Minibinder design against a predicted Methanothermobacter demethylmenaquinone methyltransferase

The site posed a mixed chemical problem: an extended stretch of backbone with hydrogen-bonding groups to satisfy, beside a helical surface where greasy side chains lay among charged ones. It belonged to a predicted demethylmenaquinone methyltransferase from Methanothermobacter. All structures were modeled, and the effects on binding are estimates that have not been tested experimentally.

Target sequence: MAIKGIKPIERLRSFRSPGDPLRLLSDISAPQVSDALKAVAGINGVIPSIKPVNNLRLCGWAVTASTSSGDWGTSVMAIDAAGKGDVVFIGTDGDDMAVWGELTSKTAMAKGIAGAVVYGSCRDRDALLELDFPVFSRDYVPCAGEPLAEGGLNVTLECDGVRVESGDLIFGDESGVVVVPAEIVPEVVRAAMEIRKKESSIKEKLAEGFTLSEILGLK

Starting binder, 63 residues: MDDDFDDDDVILNRNDDGEIYFKFVGSDEYYLIDPDDVDFGDPTSAYIDIMLIAYEKRLELQQ

Predicted structure:
């Protein structure tokens, strides 16, 4: 429907735009995202067994894959399904073989994929430490299985009691990984900004000489 | 123009009566922005408010 007299003011980048999916979260930490998720939905979204491989920040939209630890071919299928700004999120049945490494990282990086999270093992850590491509995993092993490509894509994962679905917001930093369900991302982003504001205010008062007990009203 | 164009990007618009609308770049449909939903007095807050409104509208349209 045309609106009479309408004139453009400005163009705004969406959260899902390639190359800048969630730039407003650039100053937000994984703990703050987890606290925001708790405030909105009463869950923390943290998968404690997953740790950063190369201490890079990760923010993007999940493309899920479920596979066996012996099948790195499904990881390749997940890269093919993912696009710019997505996070390849792989669930496996064990840590005994790697489903992700240097070649998968370089291939995903070339597509503009934002990073990878492996509920399982990766390999090639020395190479991963030199890439500007965030990787998170449960463990490291030097061996890999076969490129069977027998797993599922865009399936619901269960990781340490946390559901992960394609389209969920995946946020990671040196503290770990937080999964935010897609349907509540707007509310969680708003809550995270408010938490950041409150923590900045607390830091200012601490710098002024107030104690944390005084600021929080603990007696 | 070096920046990628995304159909989900938002064009903010104003009509002759001063009402604010947005449209997705990939669509011809305009959506009225309720001035009570956006803190126009703080540019950063206004951007966040508008982007979250647009994000929620996009999810609604995908049902």
């Amino acid at each position: 429907m045309a609106i009479k007299g309408i004139k453009p003011i400005e163009r705004l980048r969406s959260f899902r735009s390639p190359g800048d999916p969630l730039r407003l979260l650039s100053d937000i930490s994984a703990p703050q995202v987890s606290d925001a998720l708790k405030a909105v939905a009463g869950i923390n979204g943290v998968i404690p067994s997953i740790k950063p491989v190369n201490n890079l920040r990760l923010c993007g939209w999940a493309v899920t894959a479920s596979t066996s630890s012996g099948d790195w071919g499904t990881s390749v299928m997940a890269i093919d399904a993912a696009g710019k700004g997505d996070v390849v999120f792989i669930g496996t049945d064990g840590d005994d073989m790697a489903v992700w490494g240097e070649l998968t990282s370089k291939t995903a990086m070339a597509k503009g994929i934002a990073g990878a999270v492996v509920y399982g093992s990766c390999r090639d850590r020395d190479a991963l430490l030199e890439l500007d491509f965030p990787v998170f995993s449960r463990d490291y092993v030097p061996c890999a299985g076969e490129p069977l490509a027998e797993g599922g894509l865009n399936v619901t994962l269960e990781c340490d009691g946390v559901r992960v679905e394609s389209g969920d917001l995946i946020f990671g930093d040196e503290s770990g990984v937080v999964v935010v369900p897609a349907e509540i991302v707007p509310e969680v982003v708003r809550a995270a900004m408010e938490i950041r504001k409150k923590e900045s205010s607390i830091k200012e008062k601490l710098a002024e000489g107030f104690t944390l007990s005084e600021i929080l009203g603990l007696k | 123009m070096d920046d990628d164009f995304d159909d989900d990007d938002v064009i903010l618009n104003r009509n002759d009566d001063g009402e604010i609308y947005f449209k997705f770049v990939g669509s011809d449909e305009y959506y009225l922005i309720d001035p009570d939903d956006v803190d126009f007095g703080d540019p950063t807050s206004a951007y966040i408010d508008i982007m979250l409104i647009a994000y929620e509208k996009r999810l609604e349209l995908q049902q």

The binder's first strand paired with the target's N-terminal strand, and its helix lay against target F15, L24 and the P186 to M193 stretch. Each step made replacements in the baseline, the best design up to that point.

Step 1. With Y to K at position 21, V to W at 25 and I to D at 48, the binder ended up with worse predicted binding. Y21 had covered target I3 and I6, V25 had grazed R11, and I48 had touched L24 and M193. The variant could not be placed reliably. Putting charges against two greasy patches was a plausible cause.

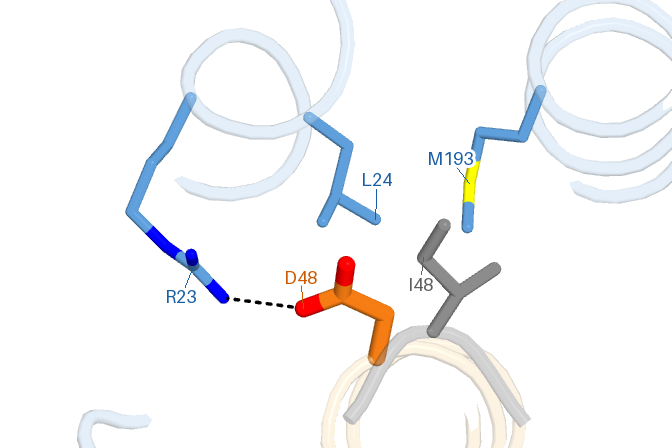
I to D at position 48 near target R23, L24 and M193, with the old side chain gray, the new one orange and target residues blue. In every panel, a dashed line is a polar contact in that particular model; a bond that most other predictions lack is treated as absent in the text.

Step 2. Introduced together, F to E at position 5, Y to W at 21 and S to I at 45 improved predicted binding and were carried forward. Position 5 gave up its contact with target R11, W21 kept I3 and I6 covered, and I45 reached M193, whereas the serine had only brushed K197. Binder D16 gained a backbone hydrogen bond to target K4. Added nonpolar surface may have helped, but no replacement was isolated.

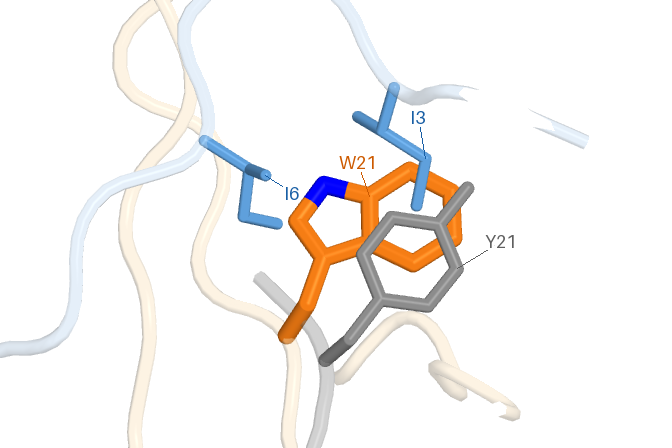
Y to W at position 21, with target I3 and I6.

Step 3. Relative to the baseline, D to Q at position 6 with D to W at 9 seemed to disfavor the modeled complex, leaving no dependable pose. Binder D6 had hardly reached target R11, but D9 had formed salt bridges with R11 and R13 and hydrogen bonds with S17 and the S14 backbone. Losing that carboxylate was the likelier problem.

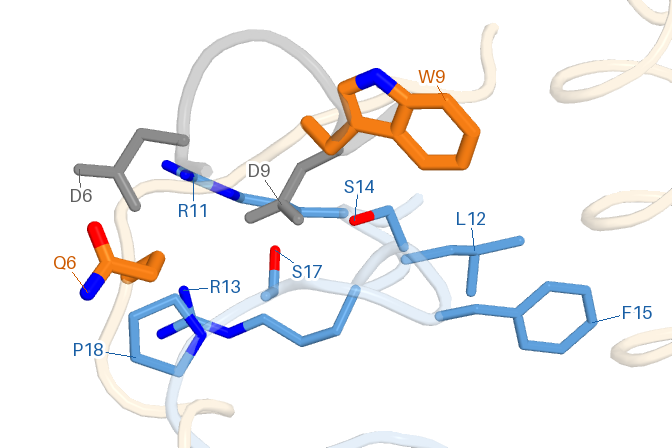
D to W at position 9 and D to Q at 6, laid onto the earlier pose near target R11, R13, S14 and S17.

Step 4. Once D to Q at position 9 and Y to M at 47 were introduced, the binder was expected to bind far more loosely. Its placement became uncertain. Glutamine could not supply D9's charge, and methionine lacked the ring and hydroxyl with which Y47 had contacted target L12, P21, L24 and the R13 backbone. Either loss could have mattered.

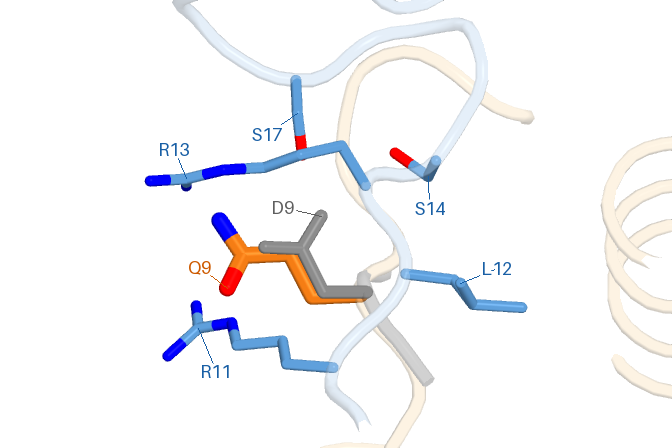
D to Q at position 9, laid onto the earlier pose near target R11, R13, S14 and S17.

Step 5. In the models, L to K at position 12 appeared to compromise binding severely, and no convincing pose emerged. Binder L12 had paired its backbone with target I9 and E10 while resting against target I9 and L12. A charge between those nonpolar side chains probably destabilized the strand pairing.

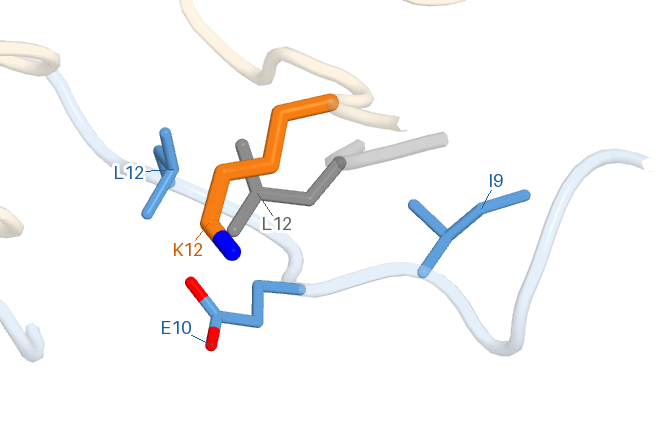
L to K at position 12, with target I9, E10 and L12.

Step 6. The variant with I to V at position 45 and I to L at 48 was classed as reducing predicted affinity. Binder I45 had touched target M193, and I48 had sat against F15, V189 and R190. Both replacements preserved hydrophobicity, yet the pose became unreliable, suggesting that shape mattered at one or both positions.

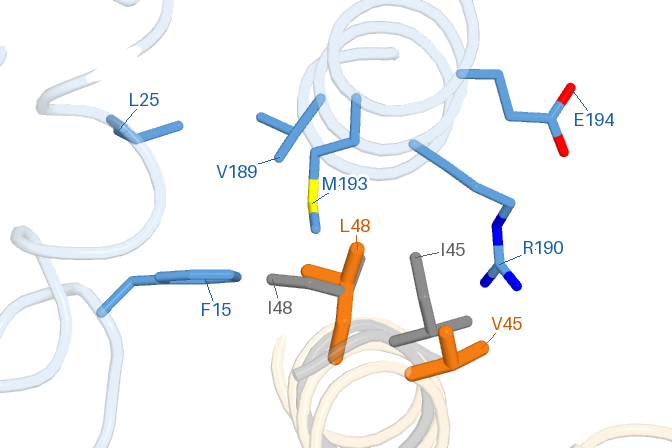
I to L at position 48 and I to V at 45, near target F15, V189, R190 and M193.

Step 7. As for E to D at position 5 with D to R at 49, predicted binding ended up much worse, without a trustworthy pose. Binder E5 had made no lasting contact, whereas D49 had formed a salt bridge with target R190. Turning that attraction into repulsion was the more probable explanation.

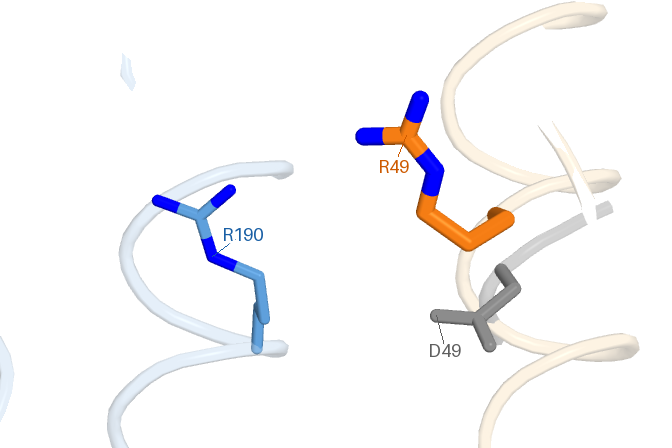
D to R at position 49, with target R190.

Step 8. On its own, Y to K at position 55 greatly improved predicted binding and joined the baseline. The tyrosine had leaned on target P186. The lysine instead formed a salt bridge with E187 and a hydrogen bond to the E183 backbone, although binder D9 lost its bond to target S17. A flexible, positive side chain apparently suited this acidic edge.

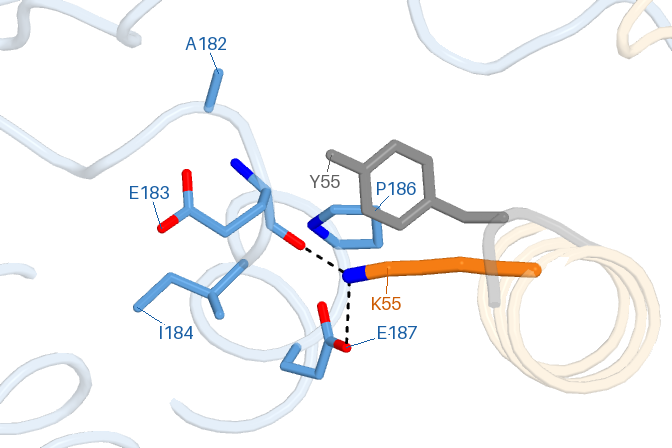
Y to K at position 55, with target E183, P186 and E187.

Step 9. Compared with the baseline, I to F at position 48 seemed to disfavor complex formation in the models. Isoleucine had touched target R190, while the ring reached P21, L25, W61, V185, P186 and V189. However, the binder shifted, losing the salt bridge from its D49 to target R190 and the packing of V10 and M51 on target L12 and S14, respectively. The ring seemingly fitted only by displacing the binder.

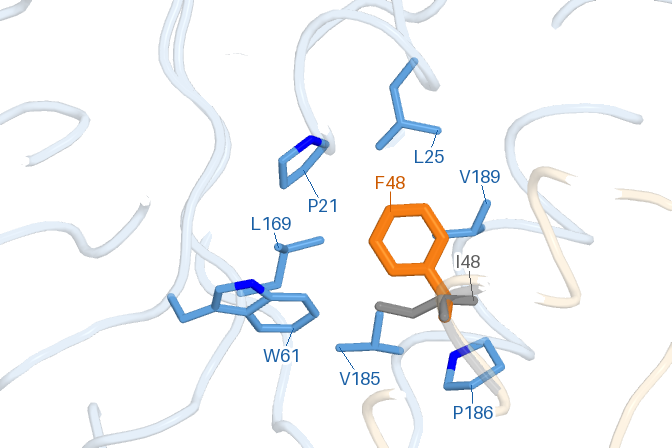
I to F at position 48, with the old binder laid onto the new pose near target P21, L25, W61 and V189.

Step 10. With R to K at position 14, the binder was expected to bind about as before, and the baseline kept arginine. Both residues paired their backbone with target K7 and rested on I9, so the guanidinium group seemed to add little.

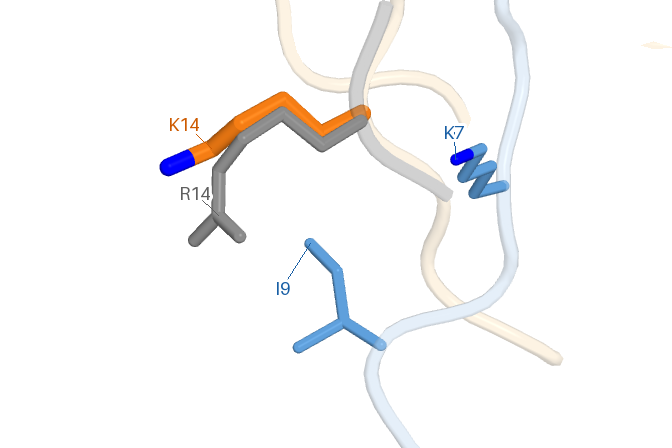
R to K at position 14, with target K7 and I9.

Step 11. According to the prediction, E to F at position 19 badly compromised binding. Binder E19, on the second strand, had no persistent target contact, yet the variant could not be positioned with confidence. The contacts did not explain this result.

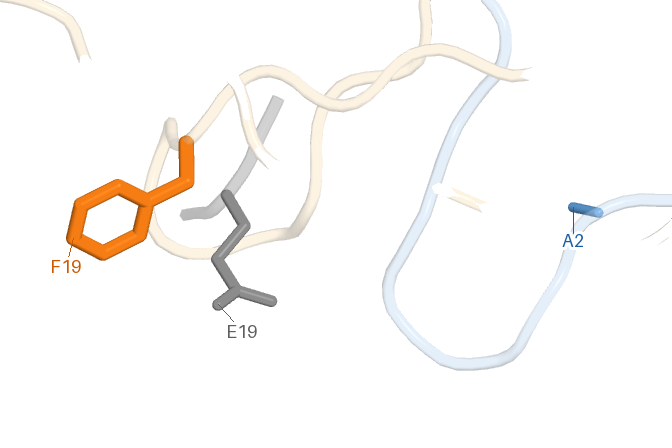
E to F at position 19, with target A2.

Step 12. The pairing of N to S at position 13 with L to I at 52 was classed as enhancing predicted affinity, and both were retained. Serine touched only target I6, where asparagine had also met K7 and P8. I52 kept the leucine's contacts with P186, E187 and R190. Binder I11, Y47 and I48 gained packing on target R11, R13 and V189, respectively, hinting at better seating that neither replacement could claim alone.

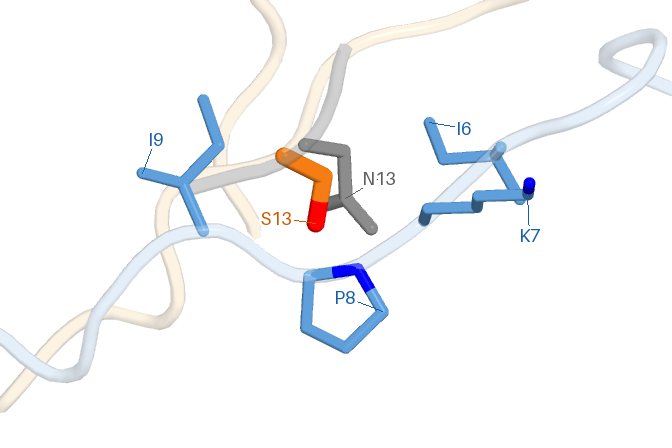
N to S at position 13, with target I6, K7, P8 and I9.

Step 13. With I to L at position 11 and L to M at 12, modeled binding ended up worse. Position 11 still touched target R11, and M12 kept its backbone pairing while adding packing on target E10 and L12. Farther along, binder R14 and D16 lost their backbone bonds to target K7 and K4. That fraying may have outweighed the local gains.

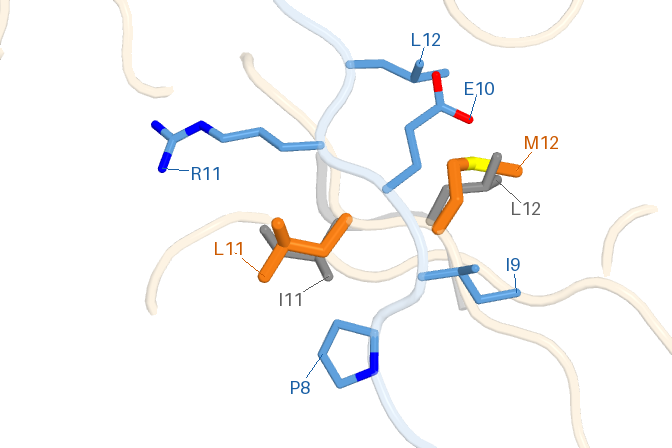
L to M at position 12 and I to L at 11, along target P8 to L12.

Step 14. When introduced alone, I to V at position 48 improved predicted binding and entered the baseline. Valine kept the contacts with target V189, R190 and M193 and added F15, although binder I45 lost M193. Taken with the D, L and F variants, this suggested that a compact, beta-branched hydrophobe let the helix settle best.

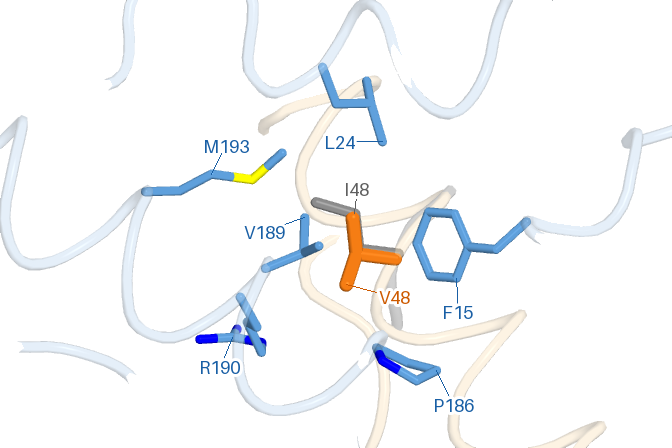
I to V at position 48, with target F15, V189, R190 and M193.

Step 15. Against the baseline, Y to Q at position 47 seemed to strongly disfavor the computed complex. Glutamine still touched target L12 and L24 but lost the packing on R13 and F15 and the hydrogen bond to the R13 backbone. It was probably too short to replace tyrosine. Elsewhere, binder D42 gained a salt bridge with target K197, while D39 approached the like-charged E194.

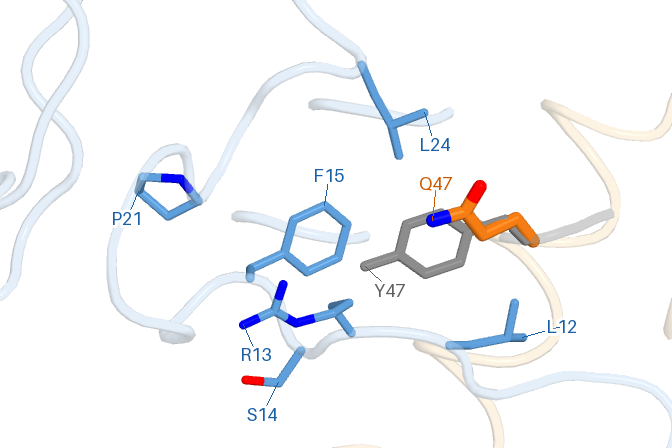
Y to Q at position 47, with target L12, R13, F15 and L24.

Step 16. Once E to K at position 5, R to I at 14 and I to V at 52 were combined, the binder was predicted to bind more loosely. Position 5 remained without a stable contact, and I14 preserved those with target K7 and I9. The shorter V52 kept P186 and E187 but lost R190, a possible cause that was not tested separately.

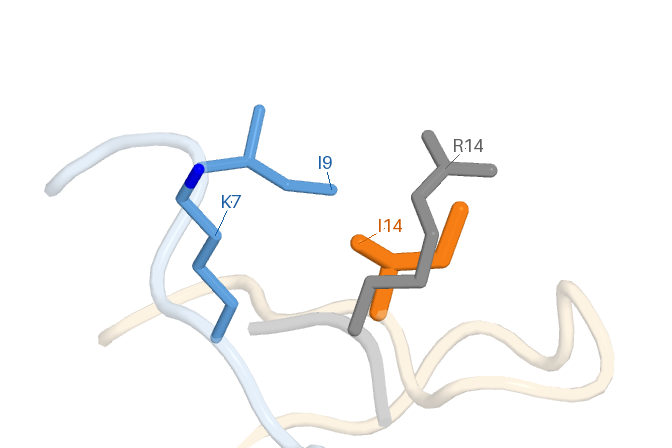
R to I at position 14, with target K7 and I9.

Step 17. In the calculations, M to L at position 51 appeared to compromise binding. Methionine had spanned target L12, S14 and F15, but leucine missed L12. Binder Y47 and D49 also lost packing on target F15 and R190, respectively. The longer, unbranched chain probably fitted this space better.

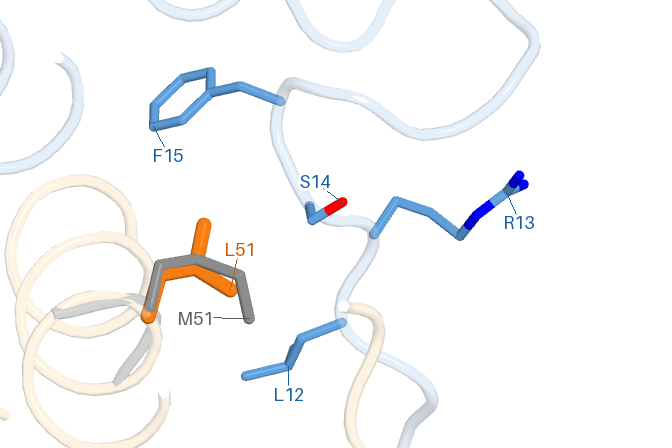
M to L at position 51, with target L12, S14 and F15.

Step 18. The Y to F replacement at position 47 was classed as sharply reducing predicted affinity. The ring still met target L12, F15 and L24 and added P21, but lost both the packing on R13 and the hydrogen bond to its backbone. Since only a hydroxyl had been removed, that bond was probably important, consistent with the M and Q variants.

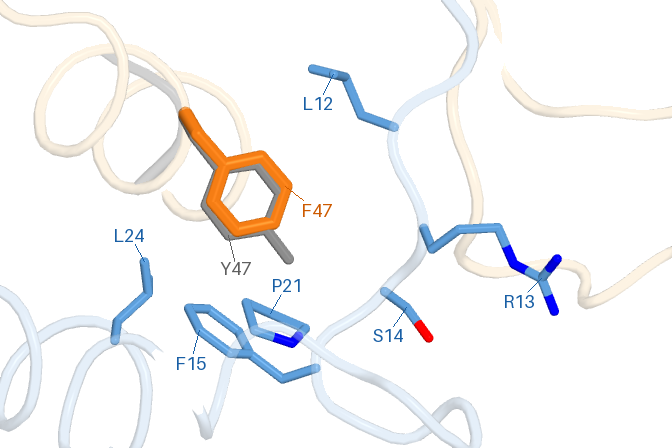
Y to F at position 47, with target L12, R13, F15, P21 and L24.

The best design overall came from step 14 and carried E5, S13, W21, I45, V48, I52 and K55. It had a confidently modeled interface and far better predicted binding than the start.

Final binder: MDDDEDDDDVILSRNDDGEIWFKFVGSDEYYLIDPDDVDFGDPTIAYVDIMIIAKEKRLELQQ

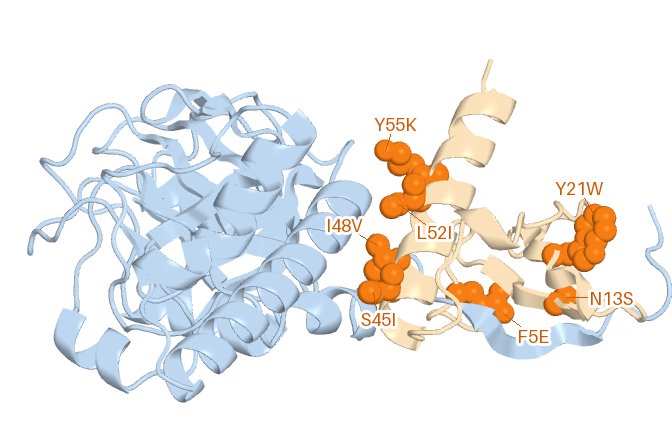
The whole final complex, with the target pale blue, the binder pale orange and side chains differing from the start as orange spheres.

The predictions favored a binder whose residues 10 to 16 kept their backbone pairing along target K4 to L12, with leucine at position 12 and an aromatic residue at 21 over target I3 and I6. On the binder helix, they favored tyrosine with its hydroxyl at 47, a small branched hydrophobe at 48, methionine at 51 and isoleucine at 45 and 52. Complementary charges bordered this core: binder D9 against target R11 and R13, D49 against R190, and K55 against E187. Support for positions 9, 21, 45, 49 and 52 came from combined replacements and was less direct. Position 14 accepted either R or K.

The models argued against charges on the greasy patches, loss of either aspartate, a bulky ring at 48, phenylalanine at 19, and new contacts gained at the expense of existing backbone hydrogen bonds.